A binder for this site on an N-acetyltransferase domain-containing protein faces a largely polar surface. Exposed backbone groups and charged side chains lie among a few aromatic rings, and any polar group that the binder covers gives up water and needs a new partner.

The target sequence is: MSGTTAAANVRDNKALNRFELDAHGEIAFASYRRTGGRVVITHTETPPPLRGRGIASSLVRGALDLIRAEGAKVGAGCGFVADYLDTHPEYADLTA

The starting minibinder, of 63 residues, is: PFRYRGRTYYFEPFFEVYYFRDRRNRVYYFFDRRGREHRFPYDGRMDDDAQAEFYDFLRRLYR

Computed backbone of the complex, before any changes:
Amino acid sequence: MSGTTAAANVRDNKALNRFELDAHGEIAFASYRRTGGRVVITHTETPPPLRGRGIASSLVRGALDLIRAEGAKVGAGCGFVADYLDTHPEYADLTA
Amino acid sequence: PFRYRGRTYYFEPFFEVYYFRDRRNRVYYFFDRRGREHRFPYDGRMDDDAQAEFYDFLRRLYR
Repeated sequence: MSGTTAAANVRDNKALNRFELDAHGEIAFASYRRTGGRVVITHTETPPPLRGRGIASSLVRGALDLIRAEGAKVGAGCGFVADYLDTHPEYADLTA
Repeated sequence: PFRYRGRTYYFEPFFEVYYFRDRRNRVYYFFDRRGREHRFPYDGRMDDDAQAEFYDFLRRLYR
């Protein structure tokens, strides 16, 4: 499965406070903190073998889908997530 | 986030660095630990990976 279609495979690792996406034997992840029903994503990691494949965007999309499914809101604690939210208005309901 | 001269700087807790991602100009601005502002330009065709490339640069700078 390519990284551009992998958003459905993102999981919430609550023990490590991060969303994770496994691809090609590597793990990309988005670390967060939770406050008042809001998930603030503060750091993202895309290991070098996963770059050039759209995996960072797939990871954030999958994370946002999981946040919506649990009834939570999202906060941008990093520039990549802030830009993603600005360019994907289908998630505007999560930013209140 | 930290607001400075019309920019919103985000805090990266791993490196303890404030940075601004200027997507239009494809550059990261960041303050070093002495408060001096620096630039990290990136290739727009690698926009999806720009944050990760910026973090690799910071790891080399602050290791």

All structures here are predictions, and each outcome comes from scoring the modelled interface, not from measurement.

At the start, the binder's strands meet target His43 and the stretch from Gly77 to Asp83. Its helix reaches target Glu45, Phe80 and the segment from Arg51 to Ser57. Every edit is to the binder, and each variant is built on the best design so far, called the baseline.

Gln51→Asn leaves the modelled interface essentially unchanged. In the binder's helix, glutamine lies against target Phe80 and hydrogen-bonds to its backbone. Asparagine, one methylene shorter, still touches Phe80 but bonds to target Thr44 instead, apparently an even trade. The starting design remains the baseline.

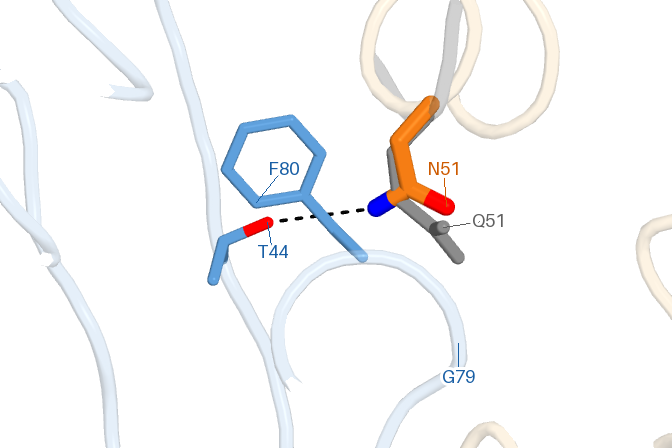
Gln51→Asn, with the old side chain in gray, the new one in orange, and target Thr44, Gly79 and Phe80 in blue. These views use one predicted model apiece and draw its polar contacts as dashes; the text counts only contacts that most of the models share.

With Ala52→Leu, the modelled interface deteriorates sharply. This helix alanine rests against target Arg51, and with leucine the binder can no longer be placed reliably. A larger hydrocarbon may fit poorly in these polar surroundings, and the edit is dropped.

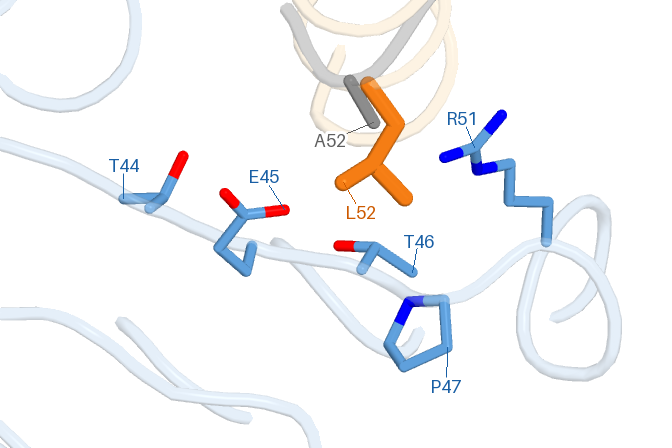
Ala52→Leu, overlaid on the baseline pose near target Thr44, Glu45, Thr46 and Arg51.

Glu12→Ala/Ala52→Pro/Glu53→Gly is inferior by the score and is set aside. In the baseline, strand residue Glu12 hydrogen-bonds to target His43, while Ala52 touches target Arg51 and Glu53 forms a salt bridge with it. The variant's placement is uncertain. It removes two carboxylates and puts two poor helix formers side by side, and either change could be responsible.

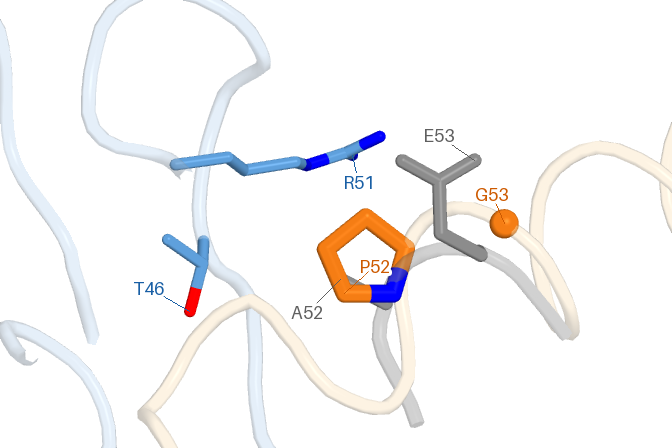
Ala52→Pro/Glu53→Gly, overlaid on the baseline pose beside target Thr46 and Arg51.

Phe11→Leu/Asp48→Thr/Glu53→Asn is computed to be strongly unfavorable. Binder Phe11 only grazes target Gly77, but Asp48 hydrogen-bonds to the backbone of target Ala56 and Ser57, near the start of a helix, where free amide NH groups typically welcome a carboxylate. Threonine lacks that charge, and Asn53 cannot keep the salt bridge to target Arg51. No dependable complex emerges, the edits cannot be separated, and the baseline stands.

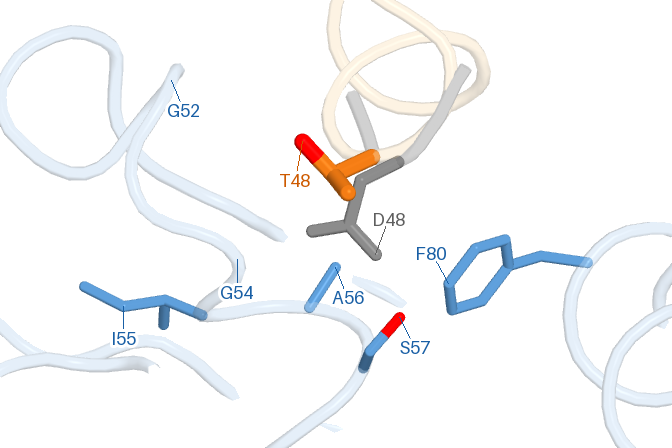
Asp48→Thr, overlaid on the baseline pose near target Gly54, Ala56, Ser57 and Phe80.

The variant Glu12→Lys/Pro13→Ser/Tyr19→Arg is far inferior by the score and is discarded. Positive side chains replace two hydrogen-bonding strand residues: Glu12, partner of target His43, and Tyr19, partner of the target Gly79 backbone. Loop residue Pro13 only brushes target Thr42. Lost bonds or added charge may explain the result, but the new contacts are too uncertain to read.

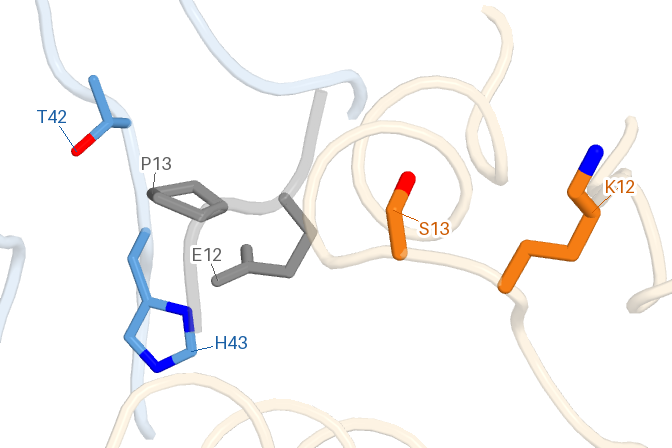
Glu12→Lys/Pro13→Ser, overlaid on the baseline pose beside target Thr42 and His43.

With Tyr55→Glu, the modelled interface deteriorates. The tyrosine extends from the binder's helix to lie against target His43, whereas the glutamate variant has no well-defined position. A carboxylate probably cannot stand in for the broad ring, and tyrosine stays.

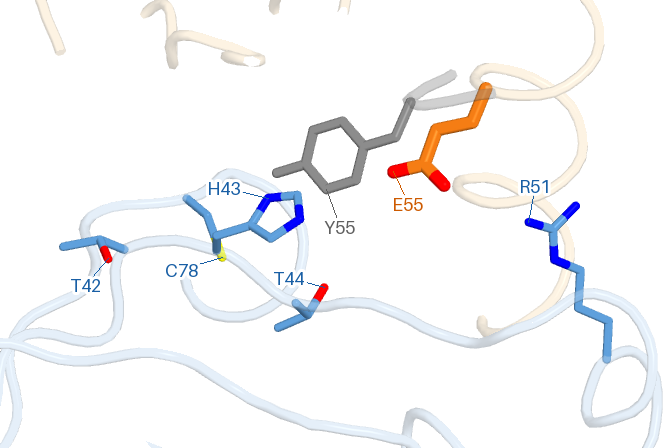
Tyr55→Glu among target Thr42, His43, Thr44, Arg51 and Cys78.

With Phe2→Leu/Gln51→Asn/Ala52→Asn, the modelled interface improves, and this variant becomes the baseline. Asn52 keeps alanine's contact with target Arg51 and also meets target Thr46, hydrogen-bonding to its backbone. Asn51 only skims target Thr44 and Phe80, and strand position 2 has no lasting contact before or after. Elsewhere, binder Arg21 gains contact with target Gly79. The new backbone bond is a plausible contributor, although no variant tests Asn52 alone.

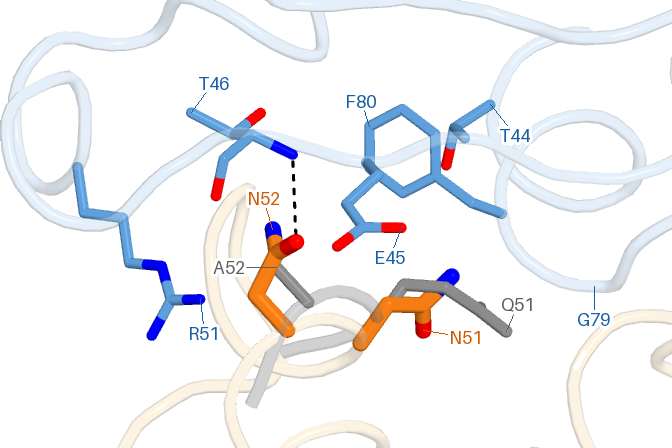
Gln51→Asn/Ala52→Asn with target Thr44, Thr46, Arg51 and Phe80.

Asp56→Pro is computed to be highly unfavorable and is not kept. The aspartate forms a salt bridge with target Arg51. Proline removes the charge and also lacks the backbone NH that a helix uses, so either effect could explain why the binder finds no clear placement.

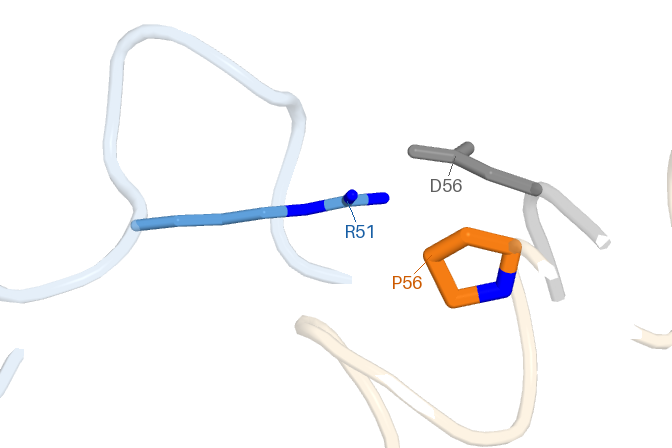
Asp56→Pro beside target Arg51.

For Tyr19→Leu/Asp47→Gly/Arg59→Glu, the modelled interface deteriorates greatly. Leucine cannot reproduce the tyrosine's hydrogen bond to target Gly79, and glutamate puts a like charge where Arg59 pairs with target Glu45. Asp47 has only a faint contact with target Phe80, though glycine may loosen the binder's helix. The predicted arrangement is unreliable, no single edit can be blamed, and the baseline holds.

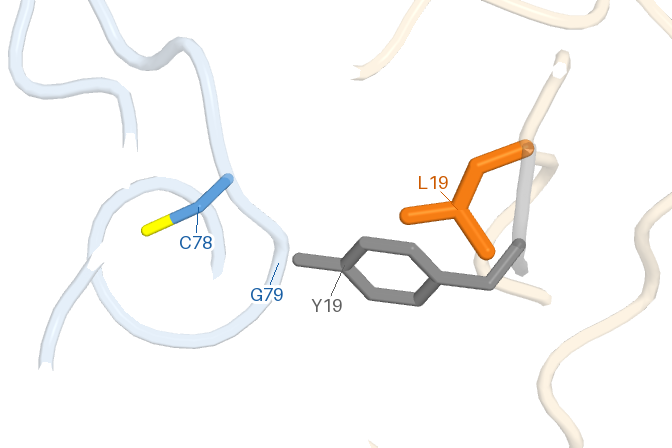
Tyr19→Leu beside target Cys78 and Gly79.

By the score, Asn52→Val is much inferior. Valine has no amide to offer the backbone of target Thr46, and its branched shape suits helices poorly. Both are possible causes, as the model cannot settle on a complex. Asparagine is retained.

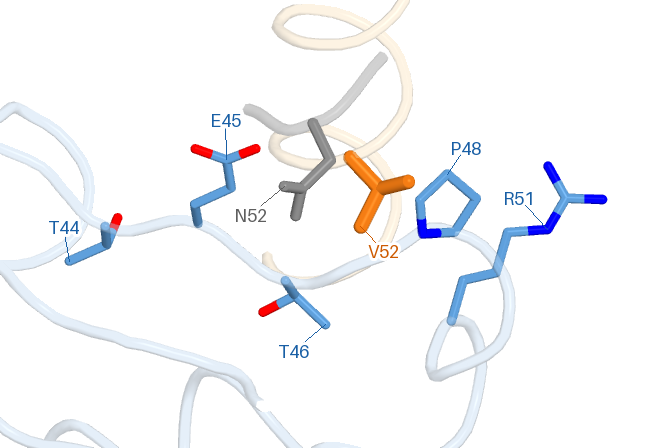
Asn52→Val near target Thr44, Glu45, Thr46 and Arg51.

Asp56→Phe makes the modelled interface deteriorate severely and is rejected. The salt bridge to target Arg51 is again impossible, and no trustworthy contacts replace it. Phenylalanine fits a helix far more readily than proline, so the missing carboxylate is the simplest explanation for both results.

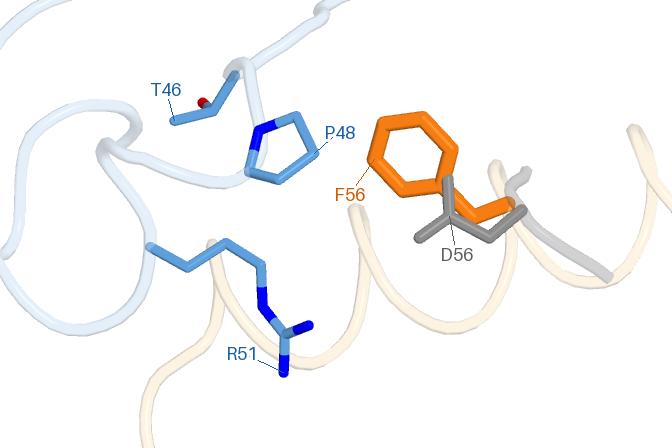
Asp56→Phe with target Thr46, Pro48 and Arg51.

Glu12→Leu/Pro13→Ala/Arg59→Glu is computed to be very unfavorable, leaving the baseline as it is. The edits remove the hydrogen-bond partner of target His43, alter the loop by target Thr42 and reverse the charge facing target Glu45. The binder's position becomes doubtful. The polar losses are reasonable suspects, but neither is tested alone.

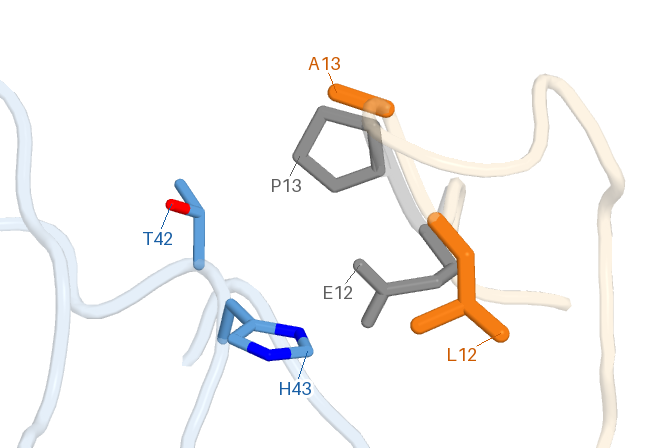
Glu12→Leu/Pro13→Ala, overlaid on the baseline pose near target Thr42 and His43.

Asp49→Tyr is far inferior by the score and is not carried forward. This helix aspartate sits against target Arg51 and hydrogen-bonds to the backbone of target Gly52. A large neutral ring probably cannot match that short polar contact with the loop, though the variant yields no firm geometry to inspect.

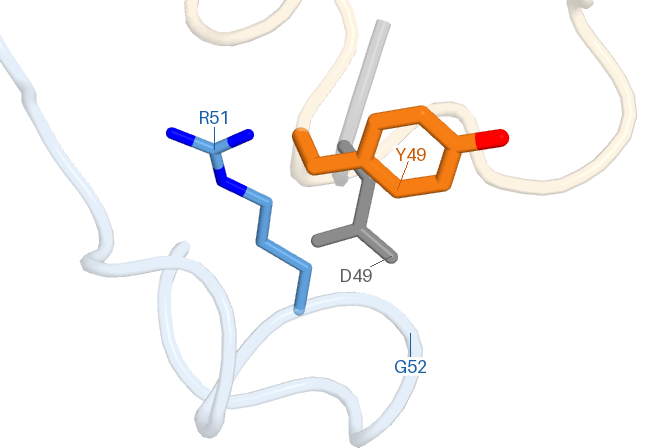
Asp49→Tyr beside target Arg51 and Gly52.

With Asn52→Phe, the modelled interface deteriorates steeply, so asparagine stays. The ring cannot supply the hydrogen bond to target Thr46, and the placement is again unresolved. Together with leucine and valine, it suggests that this polar spot tolerates a small alanine but not larger hydrocarbons.

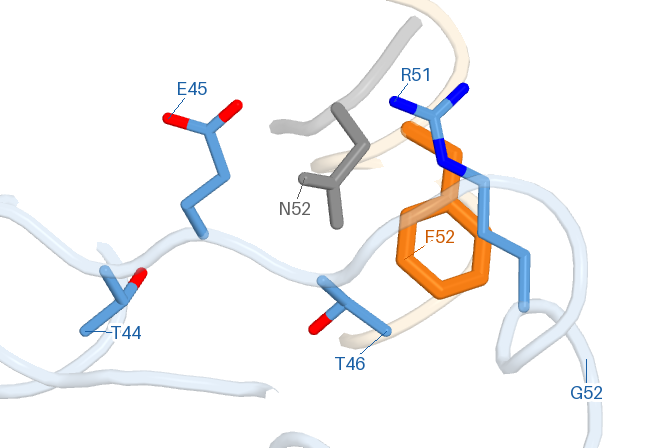
Asn52→Phe near target Glu45, Thr46, Arg51 and Gly52.

Met46→Ser is computed to be favorable and joins the baseline. Neither residue makes a steady target contact from this loop just before the binder's helix. Nearby, however, Asp47 and Asn51 settle against target Phe80, and Asn51 hydrogen-bonds to target Thr44. Binder Arg21, Arg23 and Asp49 lose packing with target Gly79, Asp83 and Arg51, respectively. Serine often caps the start of a helix and may adjust how this one sits, but the contacts alone do not explain the gain.

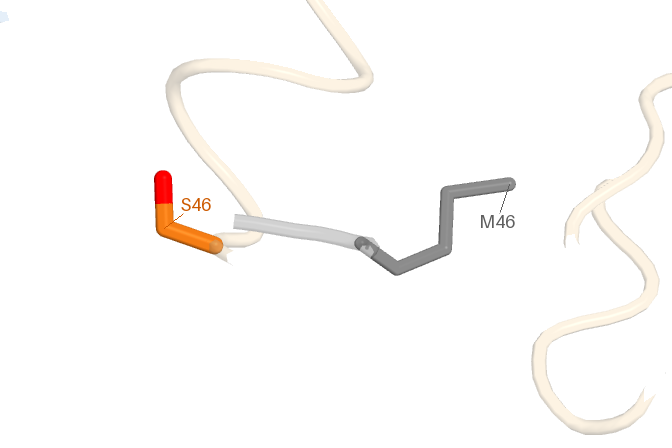
Met46→Ser, with the earlier binder overlaid on the variant's pose and no target residue close enough to draw.

Pro13→Thr is superior by the score and is carried forward. Proline lightly touches target Thr42, and threonine brushes both that residue and target His43, while binder Glu12 loses its packing against the histidine. Releasing proline's backbone constraint may help the loop, but these marginal contacts offer no clear reason.

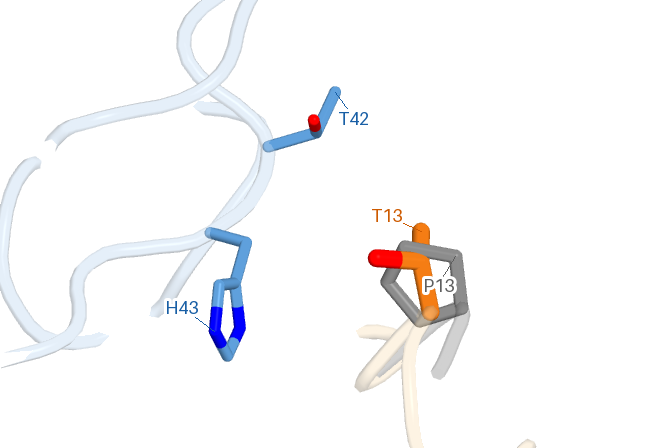
Pro13→Thr beside target Thr42 and His43.

With Phe14→Val, the modelled interface improves, and the edit is kept. In this binder loop, phenylalanine contacts target Phe29 and His43, whereas valine retains only His43. Losing a contact does not itself explain an improvement, though the smaller side chain may be easier to accommodate.

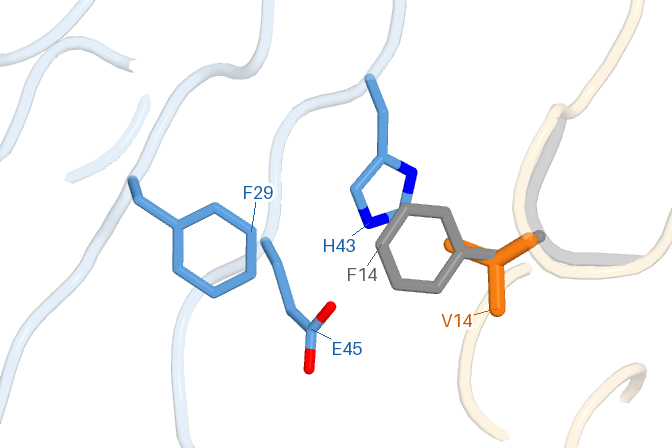
Phe14→Val with target Phe29, His43 and Glu45.

The best design overall carries Phe2→Leu/Pro13→Thr/Phe14→Val/Met46→Ser/Gln51→Asn/Ala52→Asn. It is far superior to the start by the score, and its interface is predicted with confidence.

Its sequence is: PLRYRGRTYYFETVFEVYYFRDRRNRVYYFFDRRGREHRFPYDGRSDDDANNEFYDFLRRLYR

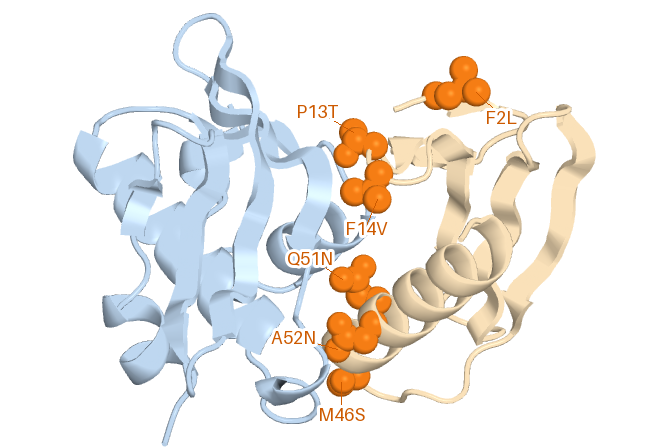
The whole final complex, with the target in pale blue, the binder in pale orange, and side chains that differ from the start as orange spheres.

Against this target, the predictions favor a binder helix rich in short polar side chains. Asp48 meets the backbone of target Ala56 and Ser57, Asp56 pairs with target Arg51, and Asn51 bonds to target Thr44 while joining Asp47 against target Phe80. Asn52 lies against target Arg51, although its bond to target Thr46 is absent from the final model. Position 55 favors tyrosine over glutamate, with the ring against target His43 and a hydrogen bond to target Glu45.

On the binder's strands, Tyr10 and Tyr19 cover the region around target Gly79, and Glu12 bonds to target His43. Arg21 and nearby loop residue Arg23 supply positive charge to target Asp83. These roles rest on modelled contacts, since none of these positions is edited alone. In the loops, single edits favor threonine at 13, valine at 14 and serine at 46.

The predictions disfavor hydrocarbons larger than alanine at binder position 52, loss of the carboxylate at 56, and tyrosine at 49. Glutamate at 59 is suspect, but it appears only alongside other edits, and neither Arg59 nor Asp49 is among the final contacts. Above all, the models favor keeping compact polar groups, rather than bulky hydrophobic ones, around target Arg51.